# Nanobody substitutions at an acyl carrier protein interface

The target is an acyl carrier protein from Actinomycetes.

Target sequence: MENLGVFETLREAIVETLPELEPADIRADDTLRDLGANSVDRMNIISETLEAQDLKVSMVEFGELRTLQEIVDLIEKKRAAAAQ

Starting nanobody (numbered sequentially along the chain): QVQLQESGGGLVQAGGSLRLSCAASGSISSINPITWYRQAPGKQREWVATMLSSGRTKYASSVEGRFTLSRDNAKNTVYLQMNSLKPEDTAVYYCNLPLVFFEYWGQGTQVTVSS

The predicted pose of the binder on its target:
């Protein structure tokens, strides 16, 4: 399976969970809550993004993040560490 | 811990204006993003407006053109300027700091618009 960029993977997970959203309306400075994600949606979106990147990361590490960019930055950091 | 404190509510006649403040304190380097909600008696809490970390603003259609967000990053404060107030705007107004799995709420400030 070809790996997409982390932000594109996150955007796909968001659209799958919230299908009324257009991908172009999902921006790095948005929050999952502003996009309409409830608490279950937010957990599912992050979990799906991690699964697509073949990563296992505790949900606790995401809890104090705010924006999509911050989520992407953490996942990219974890992906880089796993490549070691 | 983060604490949010709303202020600026009160009683005003229809057509009047109020400016609400949401000030953040505690272990926080930036107040943004900040969201305003309101809740009238017997109604569900409703989204009003959002100030994103970039400075982008979003408004509910019921308030767009009448309410304006601004911020003072040095004071960790977001303001909601409410103009052309209507009796339908009567509610307790709350500010909210959404994190991915947590959120902080203020205690709310009452806005009452008399006809």
């Amino acid at each position: 399976m070809e790996n997409l960029g982390v932000f594109e993977t996150l955007r796909e997970a968001i659209v799958e969970t919230l299908p009324e959203l257009e991908p172009a309306d999902i921006r790095a400075d948005d929050t999952l809550r502003d996009l309409g994600a409830n608490s279950v949606d937010r957990m599912n979106i992050i979990s799906e993004t991690l699964e697509a990147q073949d990563l296992k990361v505790s949900m606790v590490e995401f809890g104090e993040l705010r924006t999509l960019q911050e989520i992407v930055d953490l996942i990219e950091k974890k992906r880089a560490a796993a490549a070691q | 811990q983060v604490q949010l404190q709303e202020s600026g509510g009160g009683l005003v006649q229809a057509g009047g204006s109020l400016r609400l403040s949401c000030a953040a304190s505690g272990s926080i380097s930036s107040i943004n993003p900040i969201t305003w909600y309101r809740q009238a008696p017997g109604k569900q809490r409703e989204w009003v407006a959002t100030m994103l970390s970039s400075g982008r603003t979003k408004y509910a259609s019921s308030v767009e053109g009448r309410f304006t967000l601004s911020r003072d990053n040095a004071k960790n404060t977001v303001y909601l300027q409410m103009n052309s107030l209507k009796p339908e705007d009567t509610a307790v107004y709350y500010c909210n700091l959404p994190l991915v799995f947590f959120e902080y709420w203020g205690q709310g400030t009452q806005v009452t618009v008399s006809s």

All structures and outcomes here reflect how a computer prediction sees the interface, and none comes from an experiment.

## The CDR2 edge and the CDR3 tip

Design 1 carries L52Y and ranks higher than the starting nanobody. In CDR2, Leu52 only grazes the target's Asp29, Asp30 and Asp34, whereas Tyr52 packs against Asp29. The longer ring with its polar tip plausibly suits this acidic surface better than leucine does. Elsewhere, the binder's Leu97 gains contact with target Arg66, and its Lys58 loses a salt bridge to Asp30. This design becomes the parent, the running best on which further substitutions are made.

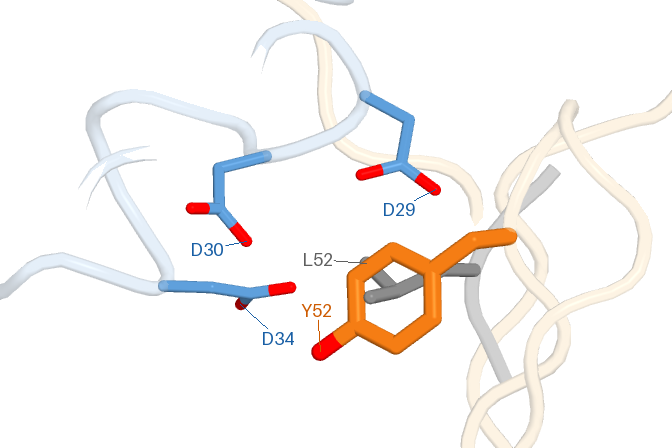
L52Y beside target Asp29, Asp30 and Asp34, with the old side chain in gray, the new one in orange and target residues in blue. Dashes in these pictures mark polar contacts in a single prediction; some don't hold up in repeat predictions, and the text doesn't count them.

With V100W, design 2 ranks far lower than the parent. Val100 in CDR3 packs against the target's Leu65 and Ile71, while its backbone hydrogen-bonds to Arg42 and to the backbone of Leu65. With tryptophan there, the nanobody has no reliable predicted position on the target. The indole is probably too large for a spot where the two main chains lie so close, and valine stays.

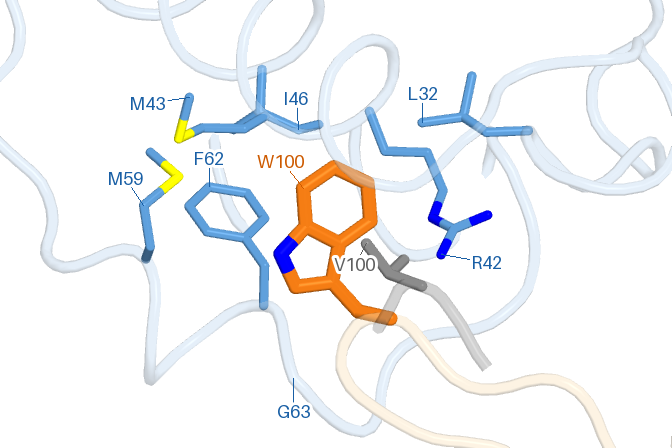
V100W among target residues including Arg42, Ile46 and Phe62.

Design 3 combines P98H/F101Y, and computed binding goes down sharply. In the parent's CDR3, Pro98 rests against target Arg33, and Phe101 lies on a largely nonpolar patch formed by Arg42, Met43, Met59, Phe62 and Gly63. The new design yields no dependable complex. Histidine may crowd Arg33, or the tyrosine hydroxyl may fit the patch poorly, but the effects cannot be separated and neither substitution is kept.

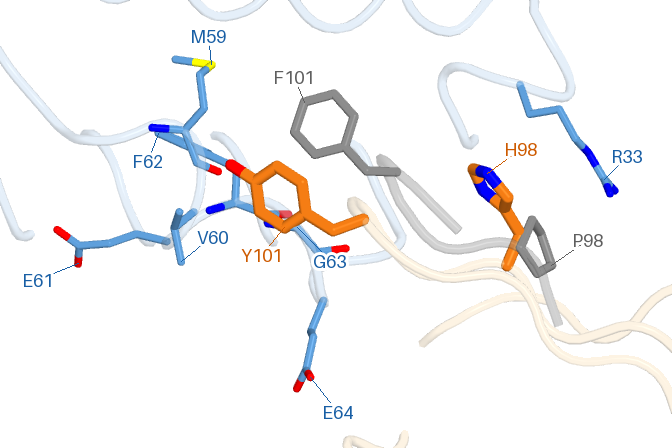
P98H/F101Y laid onto the parent's pose, near target Arg33 and the stretch from Met59 to Glu64.

## Around Arg33, Arg66 and the acidic loop

For design 4, I28L/N32S/P98A, computed binding goes up sharply. The contacts at these positions hardly change. In CDR1, Leu28 brushes target Arg66 as isoleucine did, and Ser32 keeps the backbone hydrogen bond that asparagine made to that arginine. Ala98 packs on Arg33 in place of proline. Alanine may let CDR3 settle more comfortably, but the contacts do not explain the gain, and no single substitution can be credited. All three pass into the new parent.

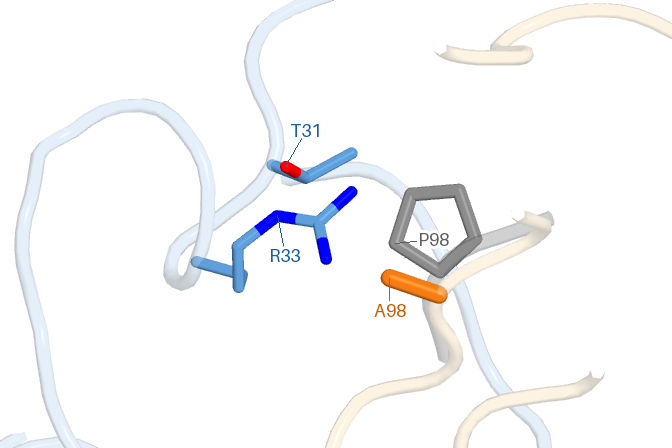
P98A next to target Thr31 and Arg33.

The S32F/R56K pair in design 5 ranks far lower. The parent's Ser32 bonds through its backbone to target Arg66, while Arg56 in CDR2 forms salt bridges with Asp29 and Asp30 and packs against Arg27 despite their like charges. After the change, the prediction settles on no clear binding arrangement. Lysine keeps the charge but lacks the broad guanidinium group that can span neighboring carboxylates, and phenylalanine adds considerable bulk to CDR1. Either could be responsible, and both are dropped.

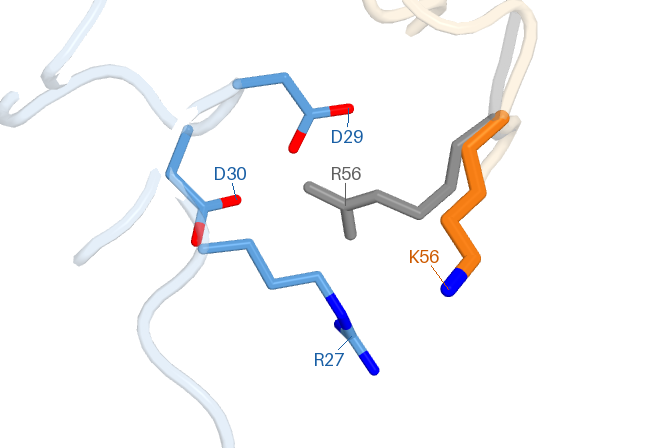
R56K laid onto the parent's pose, facing target Arg27, Asp29 and Asp30.

Design 6, T35H/Y52R/S53Y, ranks far below the parent. Before the change, the binder's Tyr52 packs on target Asp29 and Asp30, Thr35 lies at the edge of Arg33 and Asp34, and Ser53 just reaches Asp29 and Thr67. Afterward, the placement of the nanobody is uncertain. An arginine might seem a good match for the aspartates, but it removes the ring's packing and arrives with two enlarged side chains that may not fit. The parent is unchanged.

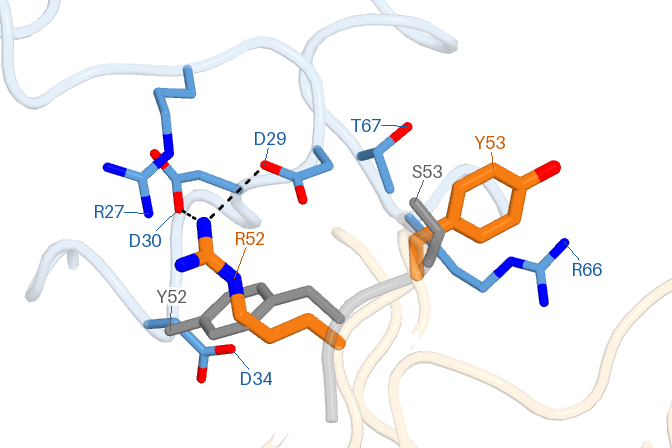
Y52R and S53Y near target Asp29, Asp30, Asp34 and Thr67.

Computed binding goes down steeply with N96Q/V100R in design 7. The parent's Asn96 hydrogen-bonds to target Arg33, and Val100 sits against Gly63, Leu65 and Ile71. No trustworthy complex emerges for the new design. Glutamine may overshoot the hydrogen bond, while arginine brings length and charge to a nonpolar site. The result agrees with the tight fit inferred from V100W, although it does not isolate position 100. Both substitutions are discarded.

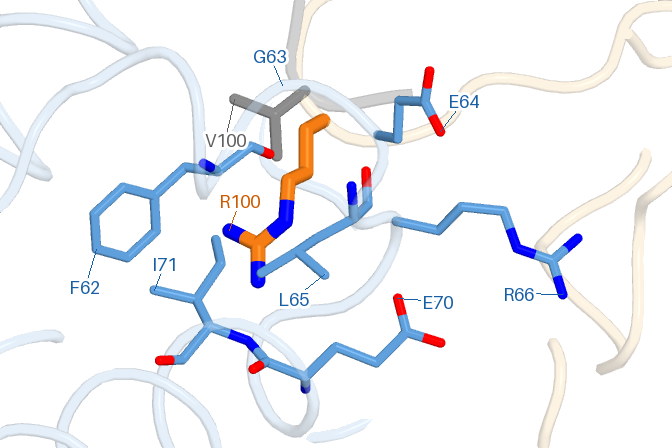
V100R laid onto the parent's pose, near target Gly63, Leu65, Arg66 and Ile71.

Design 8 introduces L28I/P33D/A98G and ranks much lower. The binder's Leu28 is peripheral, but Pro33 packs on target Thr31 and Thr67, and Ala98 on Arg33. The altered nanobody cannot be placed with confidence. Aspartate replaces a rigid nonpolar ring with a charge near an already acidic loop, and glycine removes the methyl group that meets Arg33. Both could also loosen their loops, though the cause is unresolved. The parent stands.

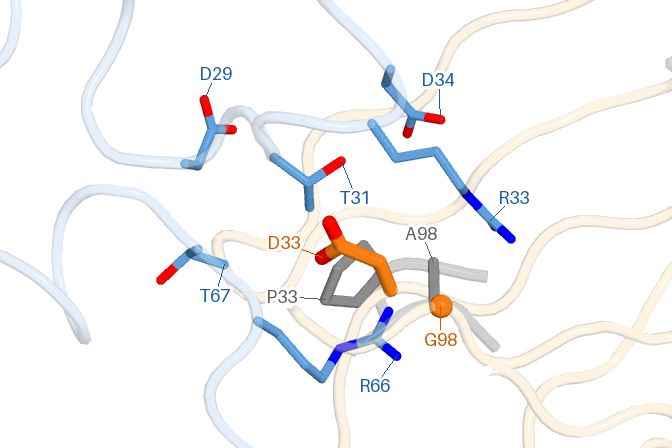
P33D and A98G near target Thr31, Arg33, Asp34 and Thr67.

T35Y/A98W/V100W puts design 9 far below the parent. Large aromatics replace the binder's Thr35, which skirts target Arg33 and Asp34, Ala98, which packs on Arg33, and Val100, which contacts Gly63, Leu65 and Ile71. No stable arrangement is predicted. V100W alone had this effect in an earlier parent, so the design says little about the other two substitutions, and none is retained.

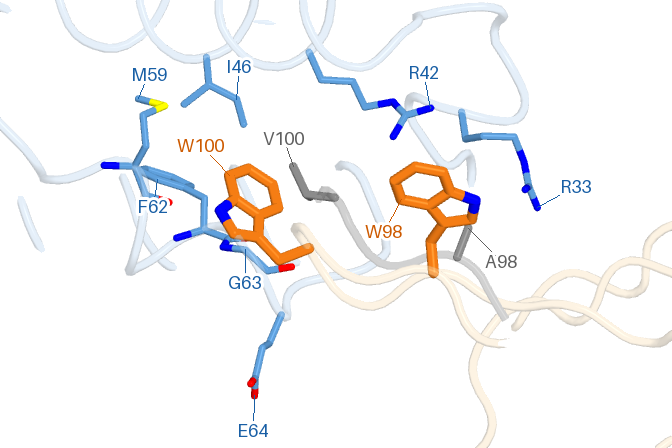
A98W and V100W laid onto the parent's pose, near target Arg33, Arg42, Ile46 and Phe62.

## The methionine patch and the CDR2 salt bridges

Design 10 carries F101Y alone and ranks lower. The parent's Phe101 packs on target Met43, Met59, Phe62 and Gly63 and makes a main-chain hydrogen bond with Gly63. Tyr101 keeps most of this packing and adds a hydrogen bond to the backbone of Met59, but it loses both the Phe62 contact and the bond to Gly63. Accommodating the hydroxyl appears to shift the residue at a cost the new bond does not repay. Phenylalanine stays.

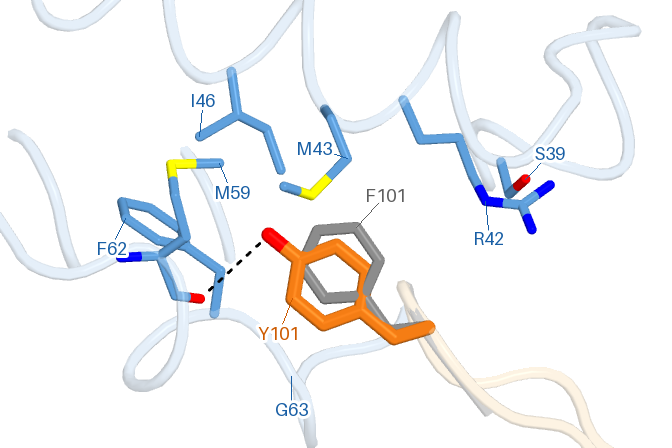
F101Y against target Met43, Met59, Phe62 and Gly63.

In design 11, S32F/T50S/R56E, computed binding goes down by a wide margin. The binder's Thr50 has only slight contact with target Asp34, whereas Ser32 bonds to Arg66 and Arg56 pairs with Asp29 and Asp30. The new complex is too uncertain to read contacts from. Glutamate would be expected to repel both aspartates, even if nearby Arg27 favors it. However, S32F is present here as in design 5, so the charge reversal cannot take all the blame. The set is not adopted.

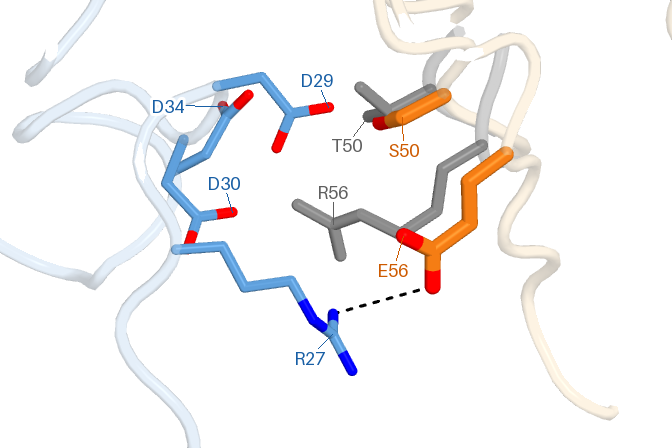
T50S and R56E near target Arg27, Asp29, Asp30 and Asp34.

Design 12 pairs R56F/F101W and ranks far lower. Phe56 only brushes target Asp29, giving up the arginine's salt bridges and its packing on Arg27. Trp101 keeps the main-chain bond to Gly63, adds a bond to the Met59 backbone and reaches Arg42 and Ile46, although it loses Phe62. The lost salt bridges are a likely cause of the drop, but tryptophan is not tested alone and may contribute. The parent keeps Arg56 and Phe101.

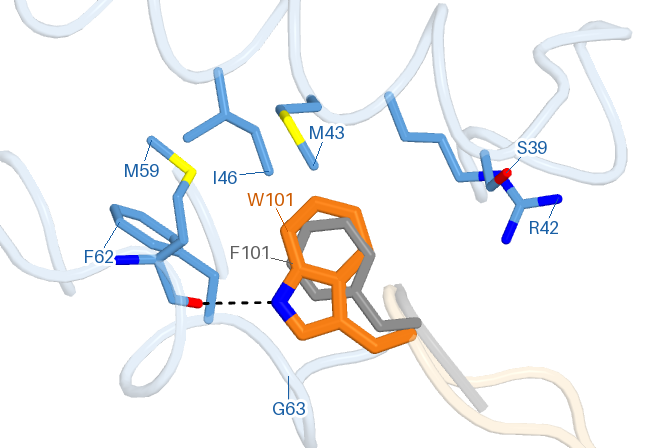
F101W among target Arg42, Met43, Ile46, Met59, Phe62 and Gly63.

## The flanks of CDR1 and CDR3

With L28I/F102G, design 13 ranks far higher and becomes the parent. Position 28 returns to isoleucine and still only grazes target Arg66. Phe102 has marginal contact with Gly63, and Gly102 makes no lasting contact with the target. These contacts do not account for the gain. Glycine may let CDR3 turn more easily while removing a little-used ring, but the two substitutions are not tested separately.

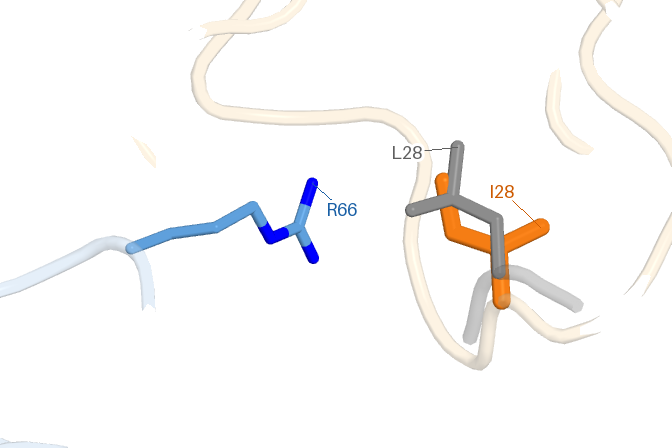
L28I beside target Arg66.

Design 14 makes the single substitution A98M, and computed binding goes down sharply. Met98 packs on target Arg33 as alanine does, but the hydrogen bonds from the binder's Thr35 and Asn96 to that arginine disappear. The longer side chain probably displaces Arg33 from its polar partners. Alanine is retained.

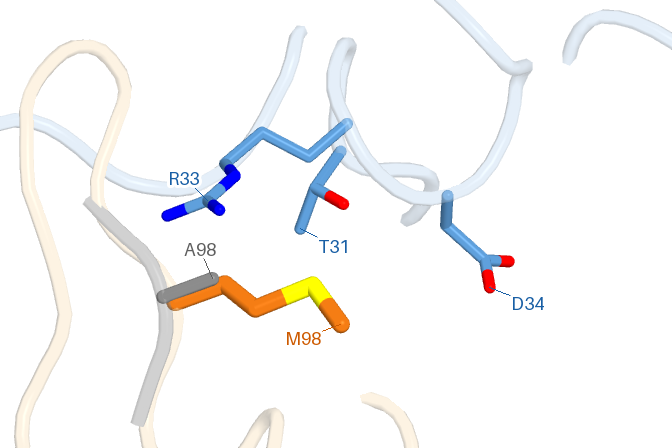
A98M near target Thr31, Arg33 and Asp34.

P33A leaves design 15 ranking far lower. The parent's Pro33 packs against target Thr31 and Thr67, and with alanine the prediction finds no convincing placement. Because this small, uncharged replacement is enough to cause the drop, the proline ring itself seems to matter, through its packing, its restraint of CDR1 or both. Loss of the ring could also explain design 8. Proline stays.

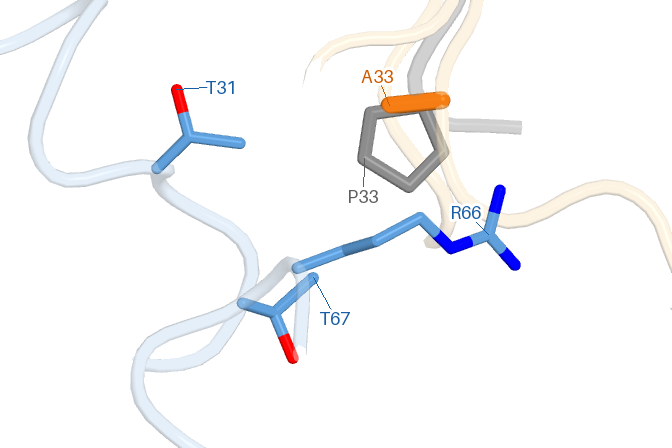
P33A laid onto the parent's pose, near target Thr31, Arg66 and Thr67.

Design 16, P33D/A98G/V100I, also ranks far below the parent. It alters the binder residues that pack on target Thr31 and Thr67, on Arg33, and on Gly63, Leu65 and Ile71, respectively, and gives no reliable complex. Since it shares P33D/A98G with design 8 and lacks the proline, it does not show whether isoleucine would fit at position 100. None of these substitutions is carried forward.

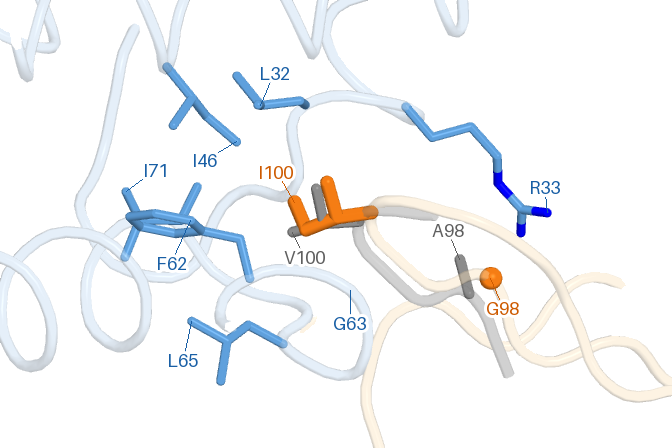
A98G and V100I near target Arg33, Leu65 and Ile71.

## The resulting complex

Design 13 is the best overall, ranking far higher than the starting nanobody with a confidently predicted interface. Its net substitutions are N32S/L52Y/P98A/F102G, since position 28 has returned to isoleucine.

Final sequence: QVQLQESGGGLVQAGGSLRLSCAASGSISSISPITWYRQAPGKQREWVATMYSSGRTKYASSVEGRFTLSRDNAKNTVYLQMNSLKPEDTAVYYCNLALVFGEYWGQGTQVTVSS

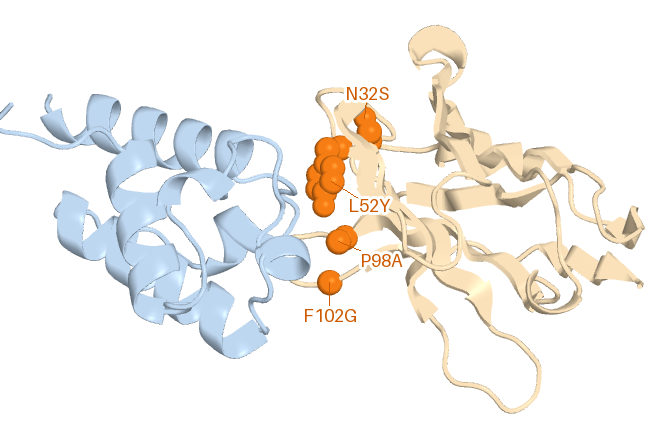
The whole final complex, with the target in pale blue, the binder in pale orange and the side chains that differ from the start as orange spheres.

## What the target wants from a binder

The predictions favor a CDR3 that lies close along the target's main chain at Gly63 and Leu65. Binder position 100 suits a compact nonpolar residue such as valine against Leu65 and Ile71, and position 101 suits phenylalanine on the Met43 and Met59 patch. Tryptophan at 100 and tyrosine at 101 each lower computed binding. Glycine at 102 is part of the best design, although its own contribution is unknown.

Target Arg33 is best served by a small residue at binder position 98, with Thr35 and Asn96 supplying hydrogen bonds and Glu103 a salt bridge. A long side chain such as methionine at 98 is disfavored. Target Arg66 is held by the CDR1 backbone and by the binder's Leu97 and Leu99, while position 33 favors proline against target Thr31 and Thr67.

At the acidic loop containing Asp29 and Asp30, the predictions favor tyrosine at binder position 52 for packing, Ser54 for hydrogen bonding and Arg56 for salt bridges. Every design that replaces Arg56 ranks far lower, though always with other substitutions present. Overall, the modelled interface favors keeping these anchors and avoiding added bulk where the binder already fits closely.